# Design review: a minibinder against a Blastocatellia nucleotidyltransferase domain

The surface covered here belongs to a nucleotidyltransferase domain-containing protein from a Blastocatellia bacterium. It takes in a helix rich in leucine and proline, the loop that follows, strands bearing acidic and aromatic side chains, and part of a second helix.

Target sequence: MTSIPARRPNEPLRSAMPSFSSVTIEYFPNRRVWDALRAFVQQVRARHPEVERAIVFGSLVRNEAVPGSDVDLLLVLRESSLPFLDRLPVYTPSDFPVPVDVFPYTREEFARLLEERNPFLQRALSEGKEISGSEGE

Starting binder, 71 residues: QYDLDDPEDRALYLAERAYEPIRKIKRDAGPGGFPPDIDAEAVRAFLDRQFAGKVSPERYEAAMEAFAALL

Modelled complex:
Amino acid sequence: MTSIPARRPNEPLRSAMPSFSSVTIEYFPNRRVWDALRAFVQQVRARHPEVERAIVFGSLVRNEAVPGSDVDLLLVLRESSLPFLDRLPVYTPSDFPVPVDVFPYTREEFARLLEERNPFLQRALSEGKEISGSEGE
Amino acid sequence: QYDLDDPEDRALYLAERAYEPIRKIKRDAGPGGFPPDIDAEAVRAFLDRQFAGKVSPERYEAAMEAFAALL
């Protein structure tokens, strides 16, 4: 918990509120992160065909990402023989532009958490954006 | 900042990437927040595998304490 991911250049802020023009520009590398995320999802599905769904949530999808933000990625796996802890090294990328927190649930676990109205899952899905496994955008 | 070509840094990085999802689930959902029943034995076994002697005993203990606080 003492480490901070490498800092990115300042990113433009996106806001739901009216804003004034600014002489300074702050960047989070949104395009680069989204491109890397789509590529990672394609790669992890190819390497791990048990991955059925990939749902991104958190600040990235809310357009609130700032330098230092991470990516929150929920995966639904058809099945797994691994305890939850042991799944994390399998599905977490190590060379991504920003940190990625992966939440690799099995289909059965995902269904049960939905039925129980689990507060974490409810929050994640209320804003979540699914990344398609087929071609397309 | 981690140098992922260094075995110790890589082990610490992977442990951090396991810690953060668990912390976020517990923060939002409390004690019943995730499907697997994670206990101290499971965490110890996980850290033994990930650290595999690449990390000082002091850092191992600190990681174990951080995970235990989530349980």
């Amino acid at each position: 918990m003492t480490s901070i991911p490498a800092r990115r250049p300042n990113e433009p802020l996106r806001s739901a509120m009216p804003s004034f023009s600014s002489v300074t520009i702050e960047y989070f590398p949104n395009r680069r992160v989204w491109d890397a995320l789509r590529a990672f999802v394609q790669q992890v599905r190819a390497r791990h065909p048990e991955v059925e769904r990939a749902i991104v949530f958190g600040s990235l999808v809310r357009n609130e990402a700032v330098p230092g933000s991470d990516v929150d990625l929920l995966l639904v796996l058809r099945e797994s023989s691994l305890p939850f802890l042991d799944r994390l090294p399998v599905y977490t990328p190590s060379d991504f532009p920003v940190p990625v927190d992966v939440f690799p649930y099995t289909r059965e676990e995902f269904a049960r958490l939905l039925e129980e109205r689990n507060p974490f899952l409810q929050r994640a899905l209320s804003e979540g954006k699914e990344i398609s496994g087929s071609e397309g955008e | 900042q981690y140098d992922l070509d260094d075995p110790e840094d890589r082990a610490l990085y992977l442990a951090e990437r396991a810690y953060e999802p668990i912390r976020k689930i517990k923060r939002d959902a409390g004690p019943g927040g995730f499907p697997p029943d994670i206990d101290a034995e499971a965490v110890r076994a996980f850290l033994d595998r990930q650290f595999a002697g690449k990390v000082s005993p002091e850092r191992y203990e600190a990681a174990m304490e951080a995970f235990a606080a989530l349980l």

The binder's first helix runs from target Ser94, across Asp101 and Phe103 on a strand, to Phe120 and Arg123. Its second helix and the preceding loop cover target Leu85, Asp86 and Pro89. All structures and outcomes here are computed, and none comes from an assay. Each step alters the baseline, the best design so far, and its changes carry forward only where stated.

## Around target Leu85 to Ser94

Step 1 makes Y13P in the first helix, where binder Tyr13 rests against target Ser94. The design ranks lower. Proline makes no lasting contact, and binder Leu4 also leaves Ser94. Proline lacks both the reach of tyrosine and a backbone NH, so lost packing and a disturbed helix are both plausible causes.

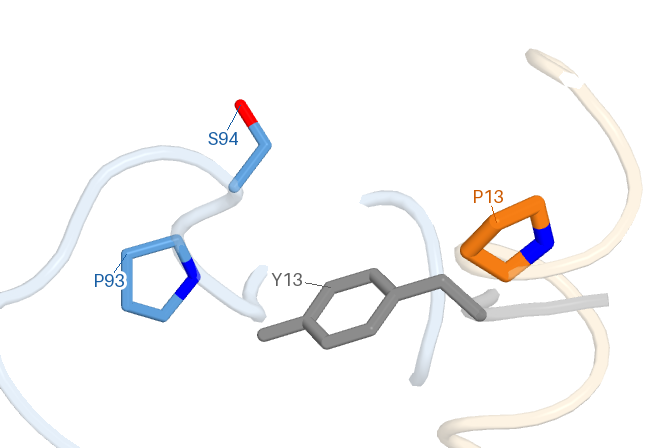
Y13P beside target Pro93 and Ser94, with the old side chain gray, the new one orange and target residues blue. Throughout, dashed lines are the polar contacts of just the one model drawn; the text follows the consensus of the predictions, so the two can differ.

Step 2, F46I, replaces a second-helix ring that lies across target Leu85 and Pro89. This is predicted to impair binding severely. Ile46 keeps only Leu85, the binder shifts, and its Leu4 and Tyr13 leave target Ser94. A shorter, branched side chain probably cannot span this nonpolar patch.

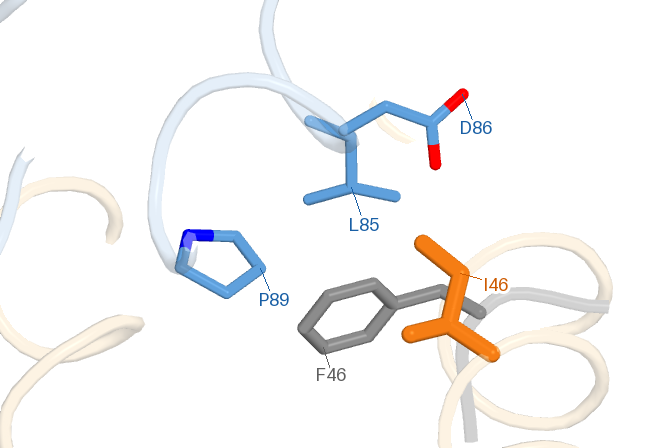
F46I with target Leu85, Asp86 and Pro89.

In step 3, A18D alters a first-helix alanine that sits against target Leu88. The change is predicted to be harmful. Asp18 only grazes target Leu88, Pro89 and Thr92, and the binder moves, losing contact with Ser94. The likely cost is stripping water from a carboxylate beside a nonpolar surface.

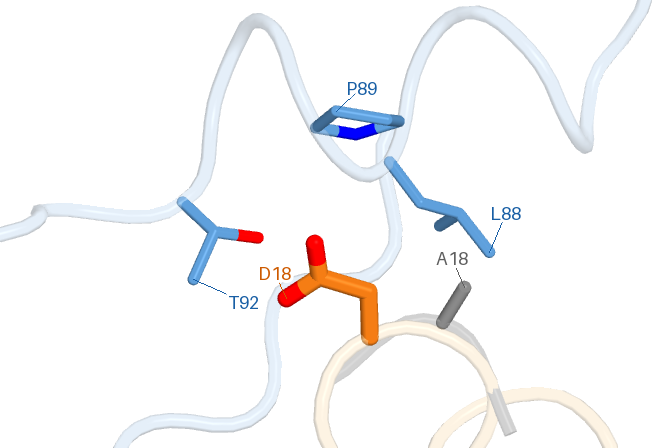
A18D with target Leu88, Pro89 and Thr92.

## The target's strands and the Phe120 helix

Step 4 combines R10Y, R17Q and E20K in the first helix. Binder Arg10 skims target Ser94, Arg17 meets target Thr92 and forms a salt bridge with Asp101, and Glu20 lies near that same acid. The set is predicted to be harmless, with no gain. Gln17 gives up the bridge, Lys20 makes its own to Asp101, and Tyr10 has no stable contact. Moving the positive charge one helical turn may simply balance a loss with a gain.

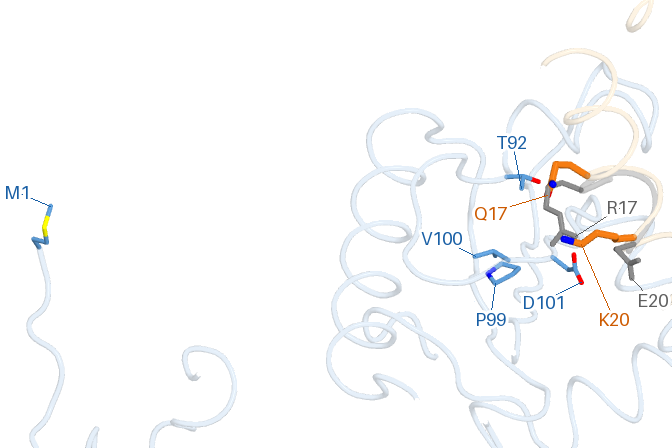
R17Q and E20K with target Thr92, Pro99, Val100 and Asp101.

Step 5 makes D28E, P35I and F67L. Binder Asp28 touches target Phe120 and pairs with Arg123, loop residue Pro35 lies on target Tyr105 and Glu109, and third-helix Phe67 brushes target Leu85. The result ranks lower. Glu28 keeps its partners, but Ile35 and Leu67 hold none, and in the shifted pose binder Ala18 and Ile22 leave target Leu88 and Leu85. That suggests, without proving, a cost at position 35 or 67.

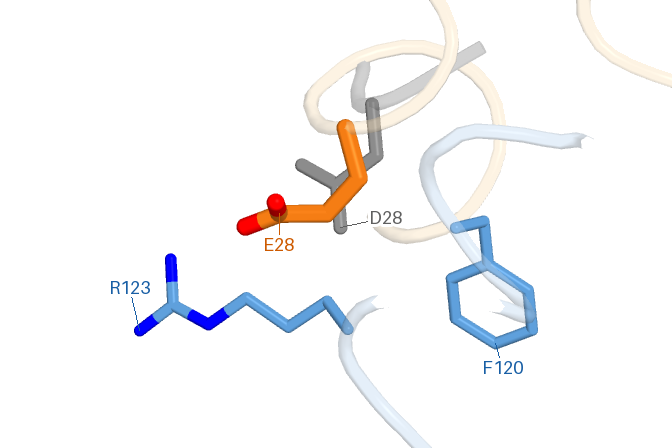
D28E with target Phe120 and Arg123.

Step 6, E16D, shortens a first-helix acid with no regular target partner. The ranking is essentially unchanged. Asp16 meets target Pro12, and binder Tyr13 gains a hydrogen bond to the backbone of target Pro93. These peripheral contacts apparently add little.

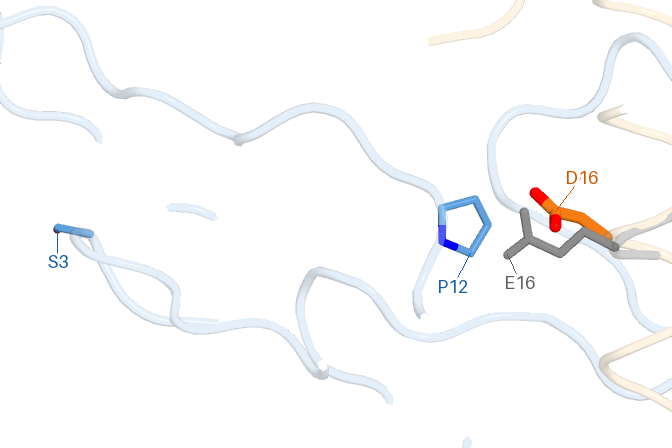
E16D with target Ser3 and Pro12.

Step 7 brings R10D, I25V and I38K. Binder Arg10 is just within reach of target Ser94, first-helix Ile25 nestles among target Phe84, Phe103 and Phe120, and loop residue Ile38 covers target Leu85. The design ranks far lower. It cannot be placed reliably on the target, so contacts offer no explanation. Less bulk among the rings and a charge beside Leu85 are both suspects.

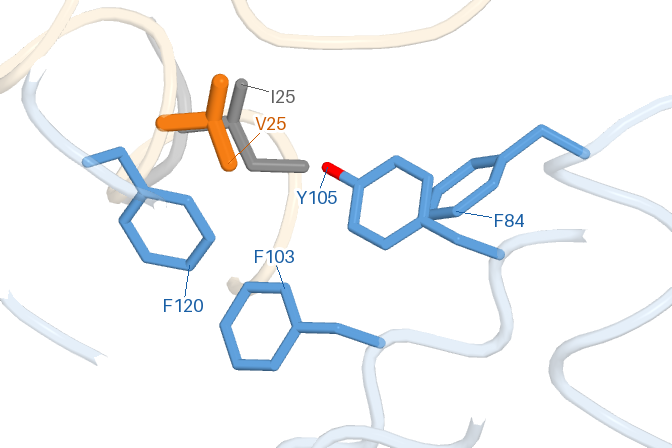
I25V with target Phe84, Phe103, Tyr105 and Phe120.

Step 8 makes D28E alone, at the first-helix acid that meets target Phe120 and Arg123. It is predicted to be harmless. Glu28 retains the ring contact and salt bridge and also lies along Arg123. Either acid seems to serve, which points to P35I or F67L for the loss in step 5.

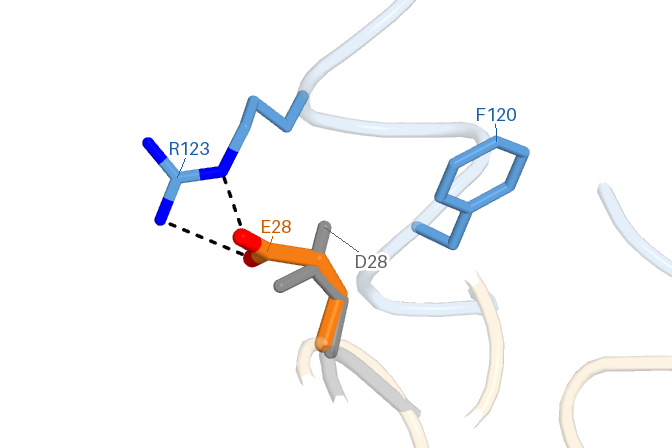
D28E alone, beside target Phe120 and Arg123.

Step 9, P35M, replaces the loop proline lying on target Tyr105 and Glu109. The design ranks level with the baseline. Met35 keeps those contacts, although the pose moves and binder Ala18 leaves target Leu88. Flexible methionine may adapt to this edge more readily than branched isoleucine.

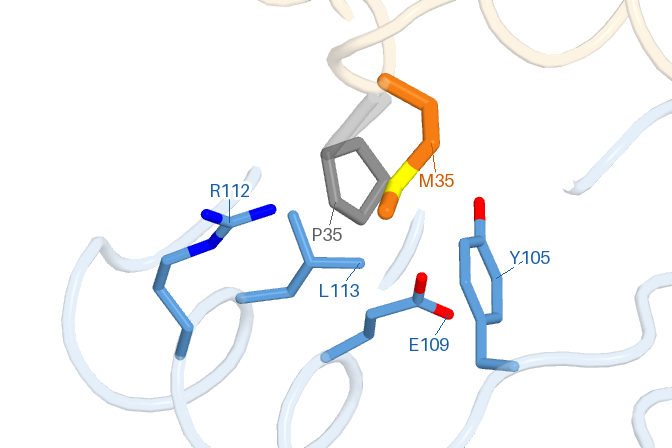
P35M near target Tyr105, Glu109, Arg112 and Leu113, with the old binder laid onto the new pose.

## Between target Phe103 and Leu85

Step 10 combines Q1N, P21Y and I38R. The binder's terminal Gln1 has no settled contact, its first-helix Pro21 sits on target Asp101 and Phe103, and its Ile38 on target Leu85. Together the changes are predicted to impair binding. Tyr21 reaches target Phe84 and Phe103 and hydrogen-bonds to Tyr105, but Asn1 and Arg38 have no partner and the binder shifts. The large ring may displace the helix, or the loss of Ile38 may outweigh its new contacts.

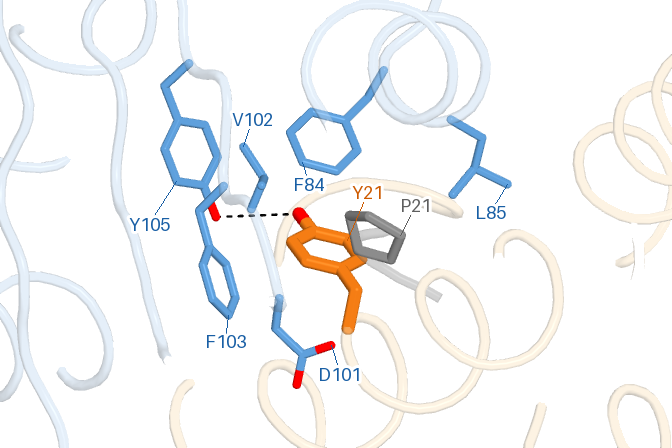
P21Y with target Phe84, Asp101, Phe103 and Tyr105.

Step 11 makes Y19F, G32T and F46V. Binder Tyr19 has no consistent contact, loop residue Gly32 grazes target Asn118, and Phe46 spans target Leu85 and Pro89. A much lower ranking follows. Phe19 stays unengaged and Thr32 marginal, while Val46 loses Pro89. The resemblance to step 2 makes the missing ring the likeliest cause.

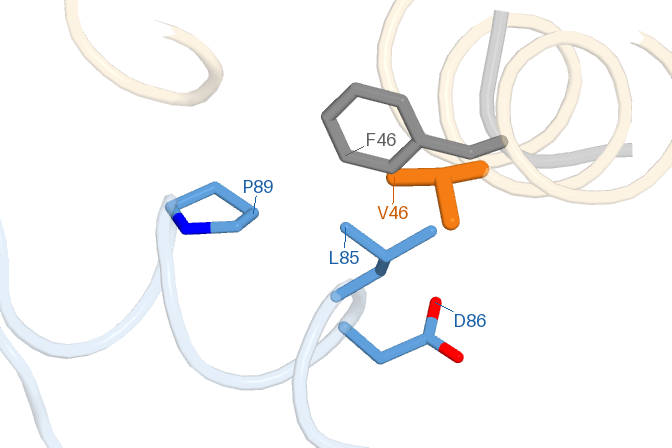
F46V with target Leu85, Asp86 and Pro89.

In step 12, Y19N and F46I accompany A29R. Binder Tyr19 is unengaged, Phe46 covers target Leu85 and Pro89, and first-helix Ala29 lightly meets target Asn118, Pro119 and Phe120. The set is predicted to be very harmful. No trustworthy pose emerges. F46I is already costly alone, and arginine may add crowding near Phe120.

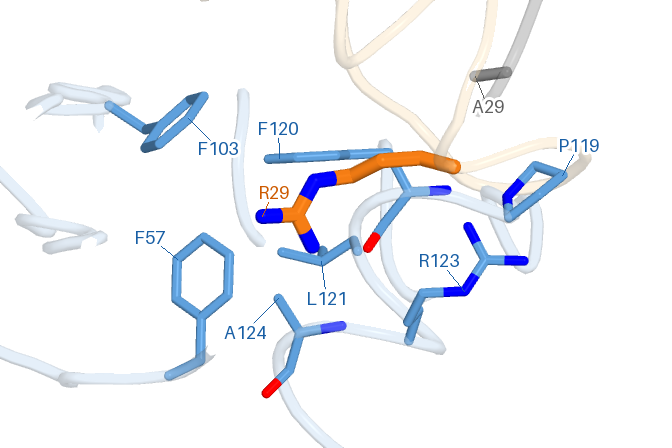
A29R near target Pro119, Phe120 and Arg123, with the variant laid onto the earlier design's pose.

Step 13 makes A18R, P21G and G33R. Binder Ala18 contacts target Leu88, Pro21 contacts target Asp101 and Phe103, and loop residue Gly33 skims target Tyr105, Leu113 and Asn118. This design ranks far lower. Arg18 lies against target Leu85 and Leu88 in a shifted pose, Gly21 scarcely reaches Phe103, and Arg33 finds no partner. A bulky charge among leucines and a gap over Phe103 could both contribute.

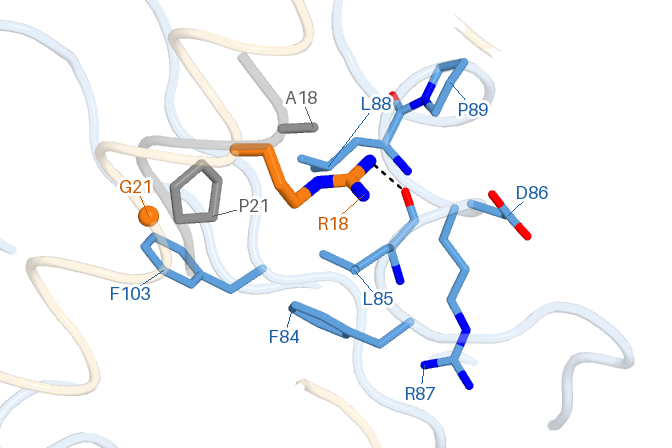
A18R and P21G with target Phe84, Leu85, Leu88 and Phe103.

## Along the binder's first helix

Step 14, L14Y, replaces a leucine that makes no sustained contact with the target. The design ranks higher and becomes the baseline. Tyr14 rests on target Pro89, probably because its longer, flat side chain can reach the proline ring, a common partner for aromatics. Elsewhere, binder Tyr13 hydrogen-bonds to the backbone of target Pro93 and Ala29 meets target Pro119, while Ile25 leaves target Phe84.

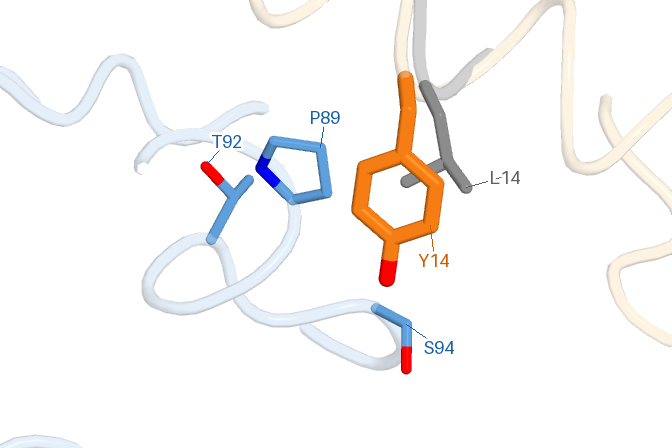
L14Y with target Pro89, Thr92 and Ser94.

Step 15 adds P21V, I38V and A52R to the Tyr14 baseline. Here binder Pro21 touches target Asp101 and Phe103, Ile38 touches target Phe84, and loop residue Ala52 has no partner. The ranking hardly moves. Val21 keeps the proline's contacts and adds Phe84, Val38 stays on Phe84, and Arg52 remains unengaged. Compact nonpolar side chains appear acceptable at both 21 and 38.

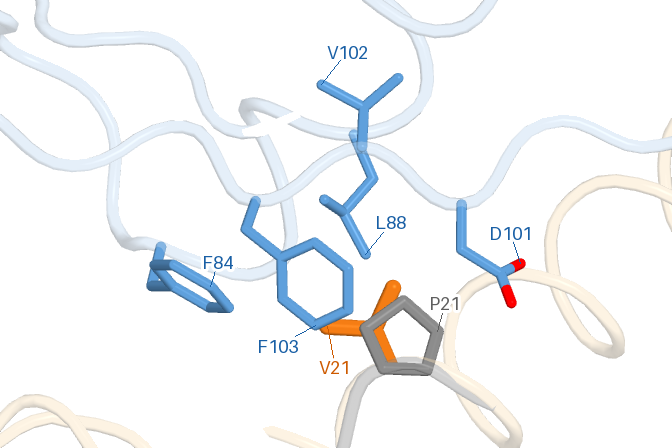
P21V near target Phe84, Asp101 and Phe103, with the old binder laid onto the new pose.

Step 16, K24N, replaces a lysine that lies on target Phe103 and forms salt bridges with Asp70, Asp72 and Asp101. It is predicted to impair binding. Asn24 still touches Phe103 and hydrogen-bonds to Asp101, but the bridges vanish and the binder shifts. A short, neutral amide is probably a poor substitute for a positive charge in this acidic cluster.

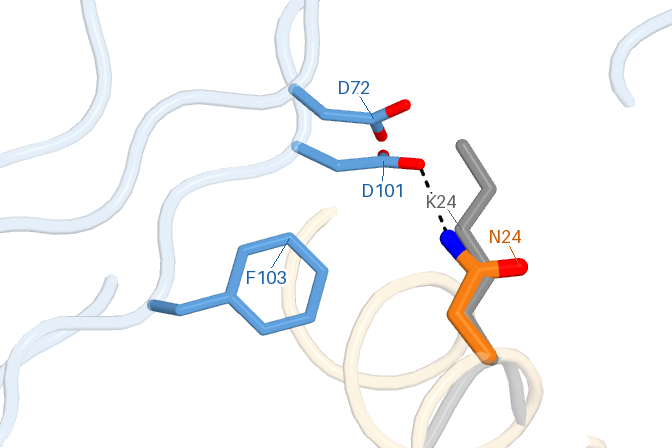
K24N near target Asp72, Asp101 and Phe103, with the old binder laid onto the new pose.

## Around target Phe84 to Pro89

Step 17 makes P35D in the binder's loop, where the proline now contacts target Phe84 and Tyr105. The change is predicted to be harmful. Asp35 holds no contact, the pose moves, and binder Ala29 leaves target Pro119 and Phe120. The carboxylate likely prefers water to these aromatic rings.

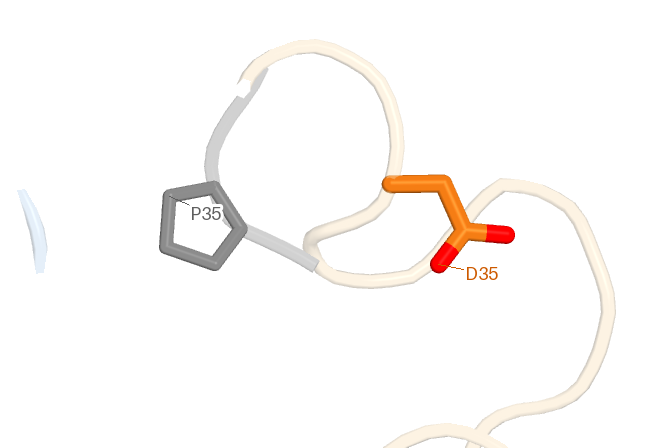
P35D with the old binder laid onto the new pose and no target residue close enough to draw.

Step 18 combines Y14P, P21S and A42K. Binder Tyr14 lies on target Pro89, Pro21 on target Asp101 and Phe103, and second-helix Ala42 brushes target Leu85. The variant ranks lower. In a shifted pose, Pro14 hardly reaches Pro89 and Lys42 stays marginal. Ser21 meets target Leu88 and Phe103 and hydrogen-bonds to the backbone of Val102. Losing the tyrosine is a plausible cause, though it is not isolated here.

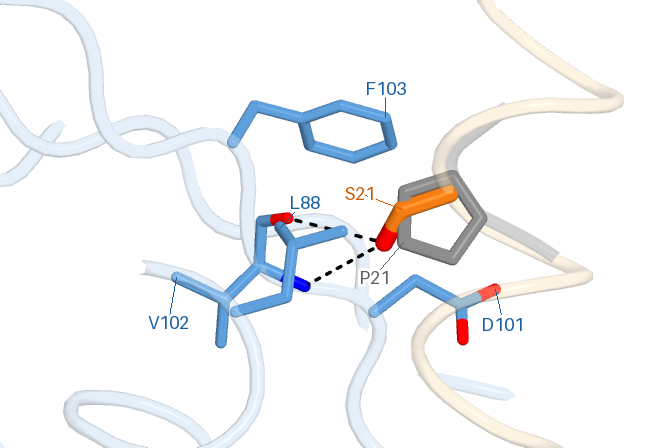
P21S near target Leu88, Asp101, Val102 and Phe103, with the old binder laid onto the new pose.

Step 19 makes G32E, A42G and V43I. Binder Gly32 grazes target Asn118, while Ala42 and Val43 in the second helix lightly touch target Leu85. The set is predicted to improve binding and is carried forward. The changed residues' own contacts do not explain this: Glu32 has no stable partner, and Gly42 and Ile43 still only skim Leu85. However, binder Asp37 now lies against target Phe84 and hydrogen-bonds to the backbone of Leu85, so the loop may be seated better. The gain comes despite binder Glu20 nearing target Asp70, and no single change can take the credit.

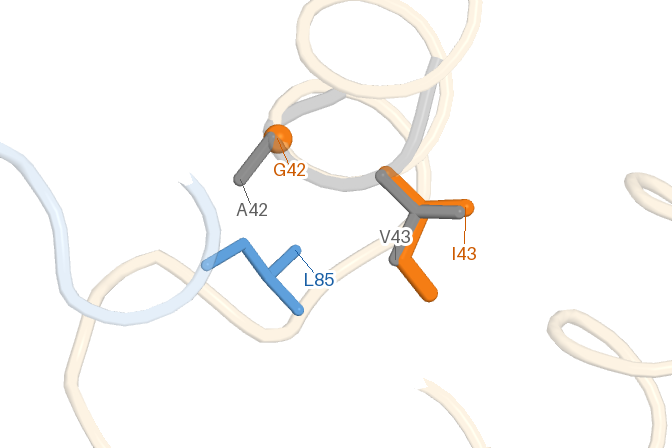
V43I and A42G with target Leu85.

## The whole interface

The best design carries L14Y, G32E, A42G and V43I. It ranks far higher than the starting design, and its interface is predicted with confidence.

Final sequence: QYDLDDPEDRALYYAERAYEPIRKIKRDAGPEGFPPDIDAEGIRAFLDRQFAGKVSPERYEAAMEAFAALL

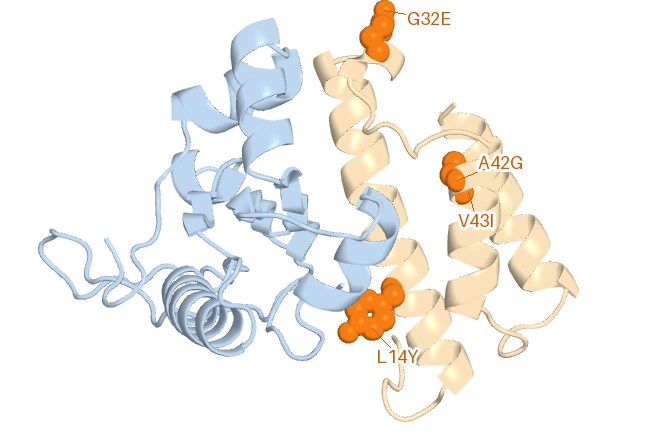
The final complex, with the target pale blue, the binder pale orange and side chains that differ from the start as orange spheres.

The predictions favor aromatic cover for the target's nonpolar helix: binder Phe46 across target Leu85 and Pro89, and binder Tyr14 on Pro89. They also favor a long, positive side chain at binder position 24, facing target Asp70, Asp72 and Asp101. A further positive charge near Asp101 seems workable from either position 17 or 20, and either acid at 28 pairs with target Arg123.

Between these anchors, the favored binder residues are compact and nonpolar: alanine at 18, proline or valine at 21, isoleucine at 25, and isoleucine or valine at 38, although the evidence for the last three positions comes from combined changes. Proline or methionine suits position 35, and Tyr13 holds the edge at target Pro93 and Ser94. Binder Glu32, Gly42 and Ile43 are supported only as a set.

The predictions disfavor a small branched residue at binder position 46, proline at 13, aspartate at 18 or 35, and removing the charge at 24. Less directly, they argue against proline at 14 and against lysine at 38 or arginine at 18 or 38, where a charge would face the target's nonpolar helix.